# Mutating an antibody Fv against glutaredoxin

Target, glutaredoxin: MKPVQIYTTPTCGYCAAAKRLLTSKGVSYAEVDVAAHPARRAEMMERAGGRRTVPQIFIDGQHVGGCDDLYELNETGKLDPMLQD

Starting Fv, numbered sequentially along each chain: VH: QVQLEQSGAEVKKPGSSVKVSCKASGPGRTSGHYSWVRQAPGQGLEWMGRIMIAIGIANYAQKFQGRVTFTADKSTATSYMELRSLKSEDTAVYYCARSPRRKLGGAMDVWGLGTTVTVSS VL: DIVMTQSPLSLPVIPGEPASISCRSSQSLLNDDGDFTLDWYLQKPGQSPQLLIYLNSNRFSGVPDRFSGSGSGTDFTLTISRVEAEDVGVYYCLQSNEYPPYTFGGGTKLEIK

Here is the predicted structure of the unmutated complex.
């Protein structure tokens, strides 16, 4: 499985949904809490092309987008290939 | 492409509730957001809110907050709009519309045919 | 909520001539991706609305080249270079930013003189 990193906040419903999808695929993701660590929000925005919202998801260092982007990749059969070595 | 099929016309009395369904079919049917938009006779379009079918999270326009509930059945790709405490002013055509957010921003690329709800005593 | 103001309310045109419809927002529609989240819809008589233009200036699939969108910030314009009889209906702008609610303009009725 490729490494996955997700930027979140503790009360974000979309973040919870994105994590549930990743867990259902057997992925162990690295979570970055941007509410607890404000400097990490600036890091997220730089990597996410200026996007300020959570979640922001990275697979093998490549920006996938947010929750709705992740779910769209899954619905169209594109997510599993992105996660596999 | 996604196609949207809405439930049939409804005639309701003031004070009652109405529940309109919107079934999505085709590839990508559970992705993005599904909006509800209404249009009273001779009037403009009014956005009521949206739901992401895949996860069941909804956002409502302030005007409808507390009176409307959106739900979804992910297994059938069907969304529902329930409007409570109906008044004559709620007489309208109710549309569902899909936004494939990633591709088009929030633009609604596919629309249902609409469901006429008539509220009269 | 972002207020959307369309003008004119009614736009009588002669077929073959250009038409322009204005939409103004109460605040900037620039999103985090650098796009303006302003869309244009046409509702022909008796039909559901249909998407014409998304993200200010992108023509939706199947929409004729005579339709174009432009503008920035708070001022947006839909232009029809040569109006045809099938273009009659009510045109709506919509702001569809990442932060609901979405809000429609009041509509512009395009009709043949």

Every structure and binding outcome here is a computed prediction, not a measurement.

## Candidate 1

With M to L at VH position 52 and E to N at VL position 98, the modelled Fv seems a weaker binder than the starting design, which remains the template. VH M52 in CDR-H2 rests against the target's D68 and Y71, while VL E98 in CDR-L3 only grazes target T53. The mutant cannot be placed reliably, so neither mutation can be singled out.

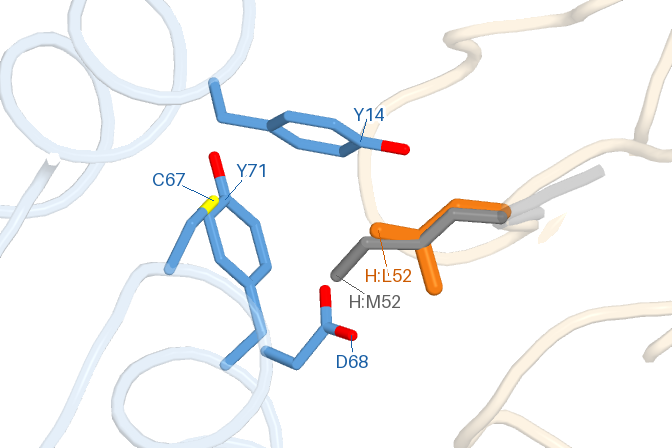
M to L at VH position 52 near target Y14, C67, D68 and Y71, with the old side chain gray, the new one orange and target residues blue. These views use one predicted model apiece and draw its polar contacts as dashes; the text goes by what most predictions agree on, which may be fewer bonds.

## Candidate 2

After I to P at VH position 55, the Fv is predicted to gain affinity, and it becomes the template. In CDR-H2, isoleucine touches target Y14, A17 and Y71; proline keeps only Y71. VH I57 leaves target G13, while VH H33 gains a hydrogen bond to target D68. The compact, rigid proline may help the loop settle against the target's helices.

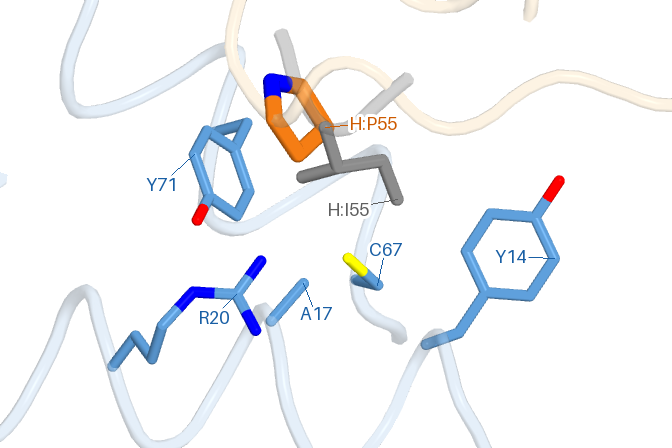
I to P at VH position 55, with target Y14, A17 and Y71.

## Candidate 3

With R to T at VH position 50, predicted binding is weaker than in the template, which stays. This CDR-H2 arginine only brushes target Y14, yet threonine leaves no dependable pose. So light a contact does not explain the loss; arginine may also support neighbouring loops.

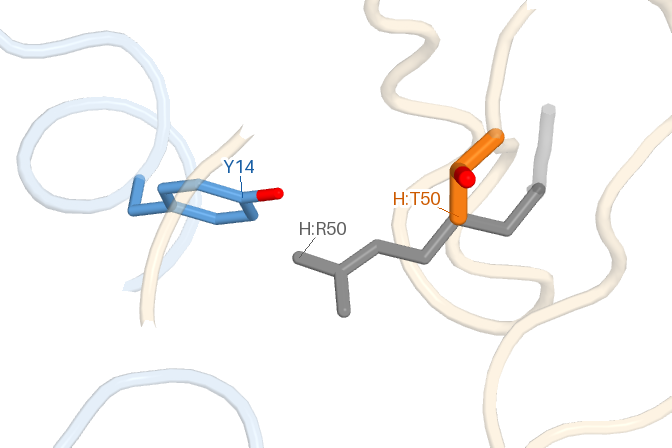
R to T at VH position 50, with target Y14.

## Candidate 4

With G to Y at VH position 106 and Y to D at VL position 99, the Fv is expected to bind worse, and both are dropped. In CDR-H3, VH Y106 makes a hydrogen bond to target D68 where glycine had no lasting contact. In CDR-L3, VL Y99 lies against target T53, a contact the shorter, charged aspartate gives up.

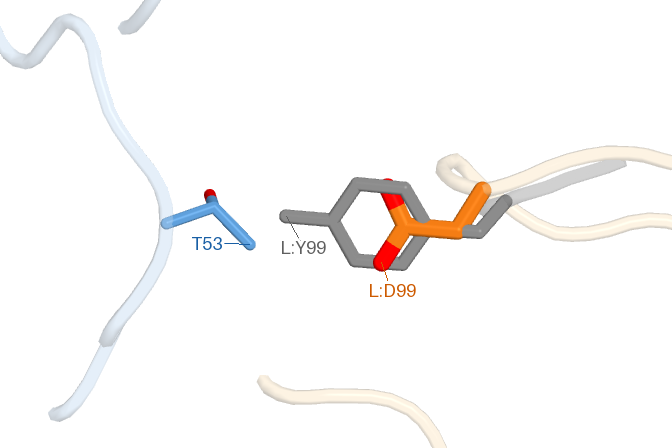
Y to D at VL position 99, with target T53.

## Candidate 5

For G to Y at VH position 106 alone, the predicted outlook is neutral, so the template stays. The tyrosine leans on target D68 and hydrogen-bonds to it. Other gains, including a salt bridge from VH R101 to target E75, may be offset as VH M52 leaves target Y71 and VL E98 nears the like-charged target D69. The comparison points to VL D99 as the liability in candidate 4.

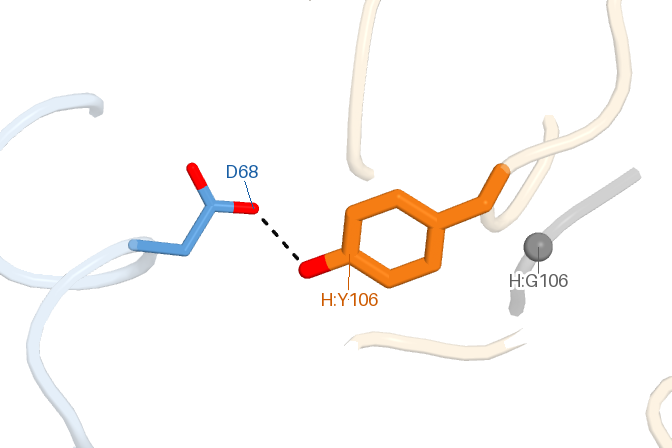
G to Y at VH position 106, with target D68.

## Candidate 6

Applied to the template, S to A at VH position 31 and Y to D at VL position 99 are predicted to disfavor binding, and neither is kept. In CDR-H1, serine touches target E75, whereas alanine touches E72. VL D99 again loses target T53, and VH H33 loses its hydrogen bond to target D68. The aspartate is the likelier cause, but alanine's own effect is unresolved.

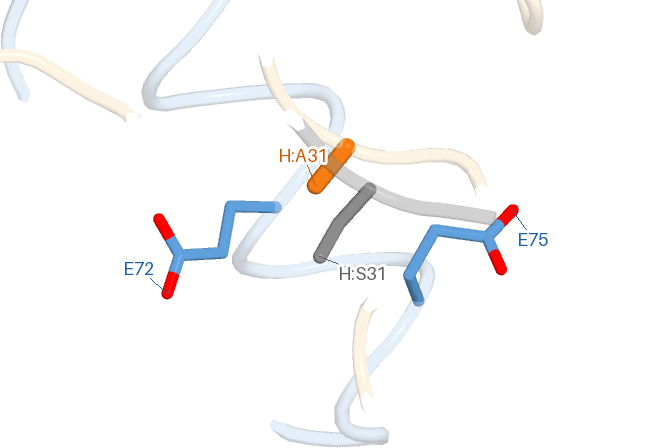
S to A at VH position 31, with target E72 and E75.

## Candidate 7

Carrying G to A at VH position 28 and T to I at VH position 30, the modelled Fv seems a stronger binder and becomes the template. VH A28 skims target E72, E75 and T76, where glycine made no stable contact. VH T30 had a hydrogen bond to target E75; I30 instead lies against that glutamate, while the backbone of VH R29, I30 and S31 hydrogen-bonds to it. CDR-H1 may sit better along this helix, although VH H33 releases target D68. The two mutations share the credit.

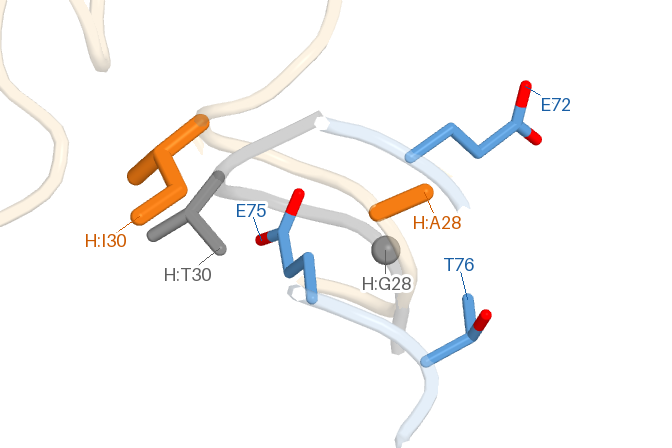
G to A at VH position 28 and T to I at VH position 30, with target E72, E75 and T76.

## Candidate 8

After H to F at VH position 33, computed affinity rises, giving a new template. This CDR-H1 histidine hydrogen-bonds to target Y14. Phenylalanine instead nestles against target Y14 and D68, and VH M52 gains contact with target C67. A larger, nonpolar ring probably fills this space well enough to outweigh the lost hydrogen bond.

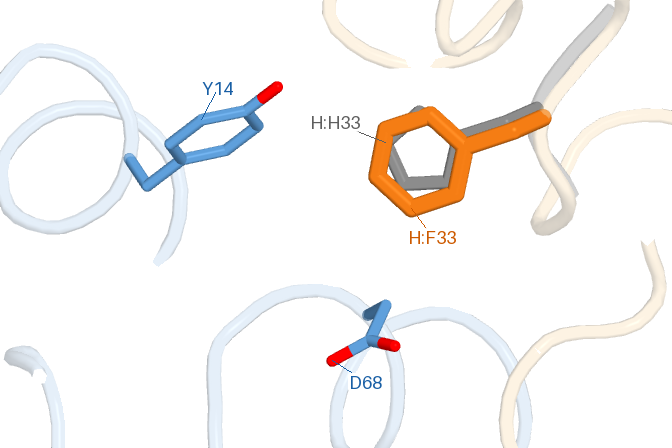
H to F at VH position 33, with target Y14 and D68.

## Candidate 9

With D to S at VL position 32, the predicted association is weaker than the template's, so aspartate stays. From CDR-L1, D32 lies against the target's loop residues R51 and R52, forming a salt bridge with R52 and a hydrogen bond to its backbone. Serine touches only target G50 and R51, suggesting that this basic loop needs an acidic partner.

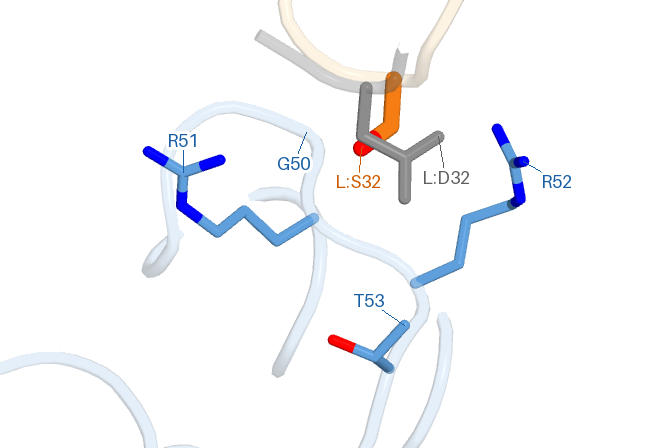
D to S at VL position 32, with target G50, R51 and R52.

## Candidate 10

With G to Y at VH position 106 and T to Y at VL position 37, the Fv is expected to bind far worse, and the template stands. Neither original residue holds the target. VH Y106 now finds no lasting contact, VL Y37 in CDR-L1 just grazes target R51, and VL D32 loses its contact with that arginine. Crowding is plausible, but Y106 was neutral only on an earlier template, so Y37 cannot take all the blame.

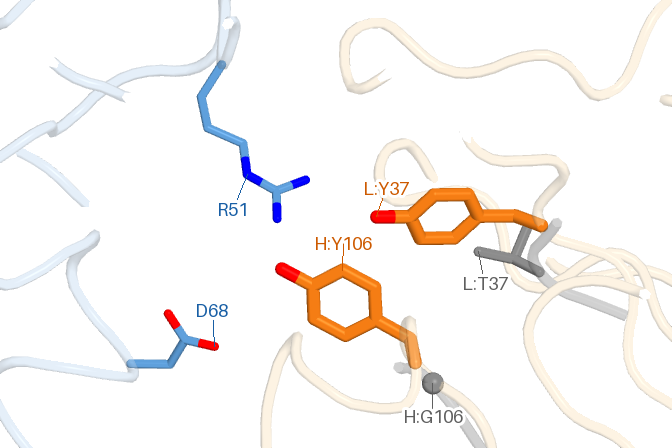
G to Y at VH position 106 and T to Y at VL position 37, with target R51 and D68.

## Candidate 11

For I to L at VH position 30 with R to S at VH position 101, the predicted outlook is positive, and this becomes the template. Leucine stays against target E75, though VH residues 30 and 31 lose their hydrogen bonds to it. In CDR-H3, R101's salt bridge with target D68 gives way to a hydrogen bond from S101 to target E72. VH R50 also gains a hydrogen bond to target Y14. The smaller serine may ease the fit, but neither mutation is tested alone.

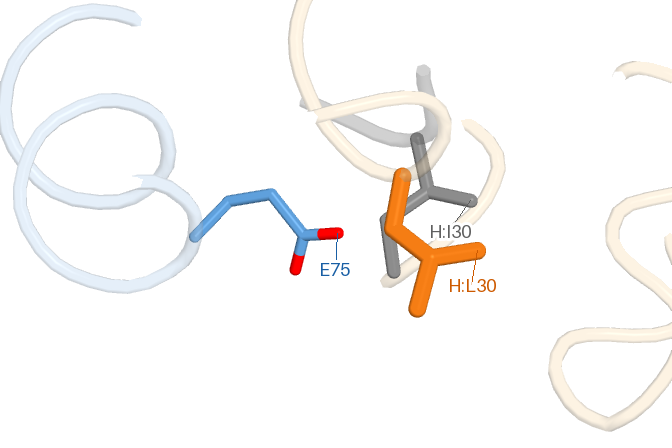
I to L at VH position 30, with target E75.

## Candidate 12

Applied to the template, L to H at VH position 30 is predicted to disfavor binding and is discarded. Histidine keeps leucine's contact with target E75 and adds a hydrogen bond, but VH S101 loses its own to target E72. An exposed hydrogen bond competes with water and may not repay that disturbance.

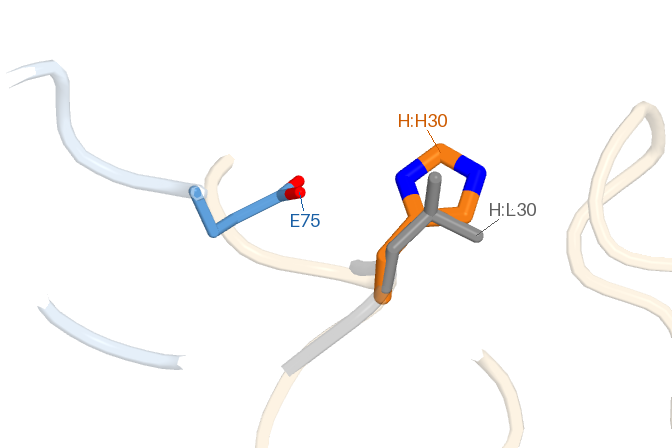
L to H at VH position 30, with target E75.

## Candidate 13

With D to S at VL position 32, now on the newer template, the modelled Fv seems a far weaker binder, and aspartate is retained. D32 engages target G50, R51 and R52; serine touches only R51. Farther away, VH P55 leaves target A17 and VH S101 releases target E72, so the salt bridge to target R52 may steady the whole interface.

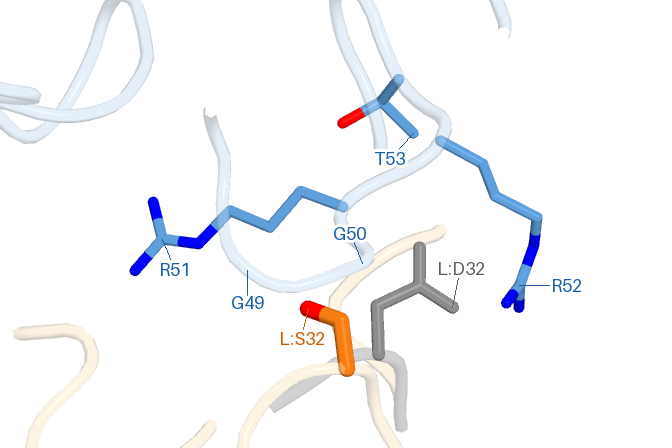
D to S at VL position 32, with target G50, R51 and R52.

## Candidate 14

After A to N at VH position 28, predicted affinity is about level with the template, which stays. Both residues merely skim target E75 and T76, suggesting a tolerant position at the rim of the interface.

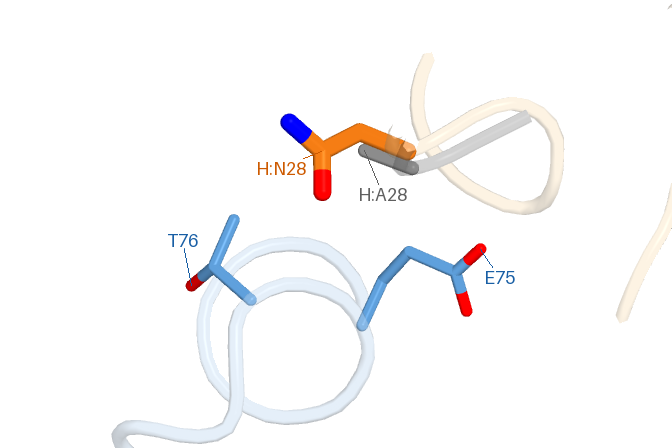
A to N at VH position 28, with target E75 and T76.

## Candidate 15

With L to V at VH position 30 and D to N at VL position 32, computed binding is far weaker than in the template, and both are dropped. Valine stays against target E75, and CDR-H1 regains hydrogen bonds to it. Asparagine resembles aspartate in shape but is uncharged: it gives up target R51 and R52, retaining G50 and hydrogen-bonding to its backbone. Given the serine results, lost charge is the likely cause, though valine may contribute.

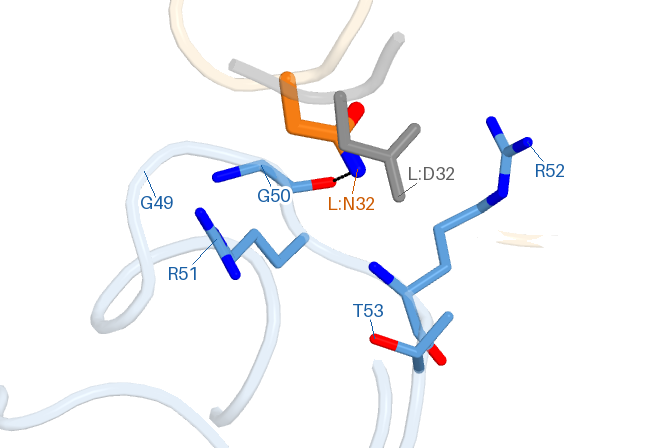
D to N at VL position 32, with target G50, R51 and R52.

## Candidate 16

With R to Y at VH position 50, the Fv is expected to bind far worse, so arginine stays. R50 hydrogen-bonds to target Y14 in this template, while the mutant has no reliable pose. Since threonine also fared poorly, arginine's reach or charge probably matters.

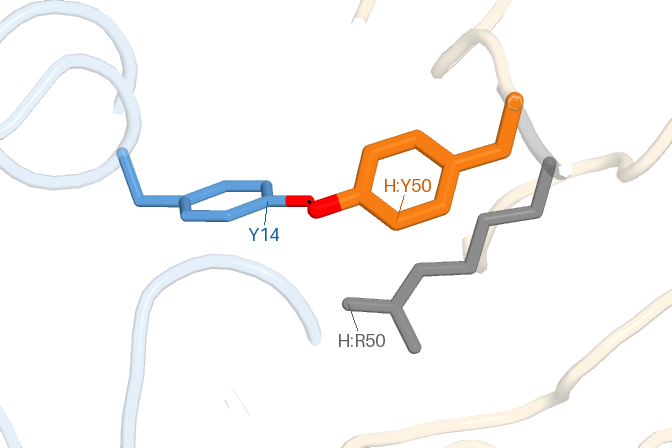
R to Y at VH position 50, with target Y14.

## Candidate 17

For P to Y at VH position 55 with N to Y at VH position 59, the predicted outlook is strongly negative, and the template is unchanged. In CDR-H2, P55 rests on target A17 and Y71, and N59 hydrogen-bonds to target Y14. The mutant adopts a different pose: VH Y55 meets target R20 and hydrogen-bonds to the backbone of target L21, while VH Y59 loses steady contact. One or both rings may be too bulky for the original fit.

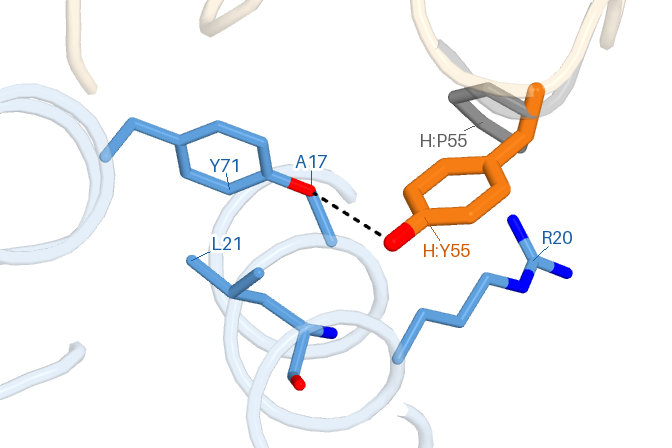
P to Y at VH position 55, with the old binder laid onto the new pose and target A17, R20, L21 and Y71 shown.

## The final design and what the target favors

Candidate 11 is the best overall, predicted to bind far better than the starting Fv, with a confidently modelled interface. Its mutations all lie in VH: A28, L30, F33, P55 and S101.

Final sequence: VH: QVQLEQSGAEVKKPGSSVKVSCKASGPARLSGFYSWVRQAPGQGLEWMGRIMIAPGIANYAQKFQGRVTFTADKSTATSYMELRSLKSEDTAVYYCARSPSRKLGGAMDVWGLGTTVTVSS VL: DIVMTQSPLSLPVIPGEPASISCRSSQSLLNDDGDFTLDWYLQKPGQSPQLLIYLNSNRFSGVPDRFSGSGSGTDFTLTISRVEAEDVGVYYCLQSNEYPPYTFGGGTKLEIK

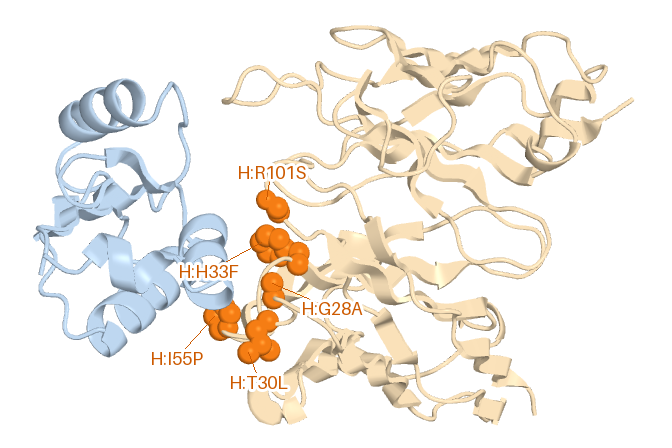
The whole final complex, with the target pale blue, the binder pale orange and side chains that differ from the start as orange spheres.

Against the target's helical surface of Y14, A17, C67, D68 and Y71, the predictions favor close nonpolar packing: an aromatic ring at VH 33 and a compact proline at VH 55, alongside the original M52, A54 and I57. VH R50 and N59 supply hydrogen bonds to target Y14. Near target E72 and E75, they favor leucine over histidine at VH 30, paired with a small polar serine at VH 101, while VH 28 accepts alanine or asparagine.

At the target's basic loop, they favor a negative charge at VL 32 for R52, with VL D33 pairing with R51 and the ring of VL Y99 against T53.

The predictions argue against neutralizing VL D32, replacing VH R50, putting aspartate at VL 99, or adding paired tyrosines at VH 55 and 59 or at VH 106 and VL 37. They favor preserving the fit at both the helices and the loop over adding any single hydrogen bond.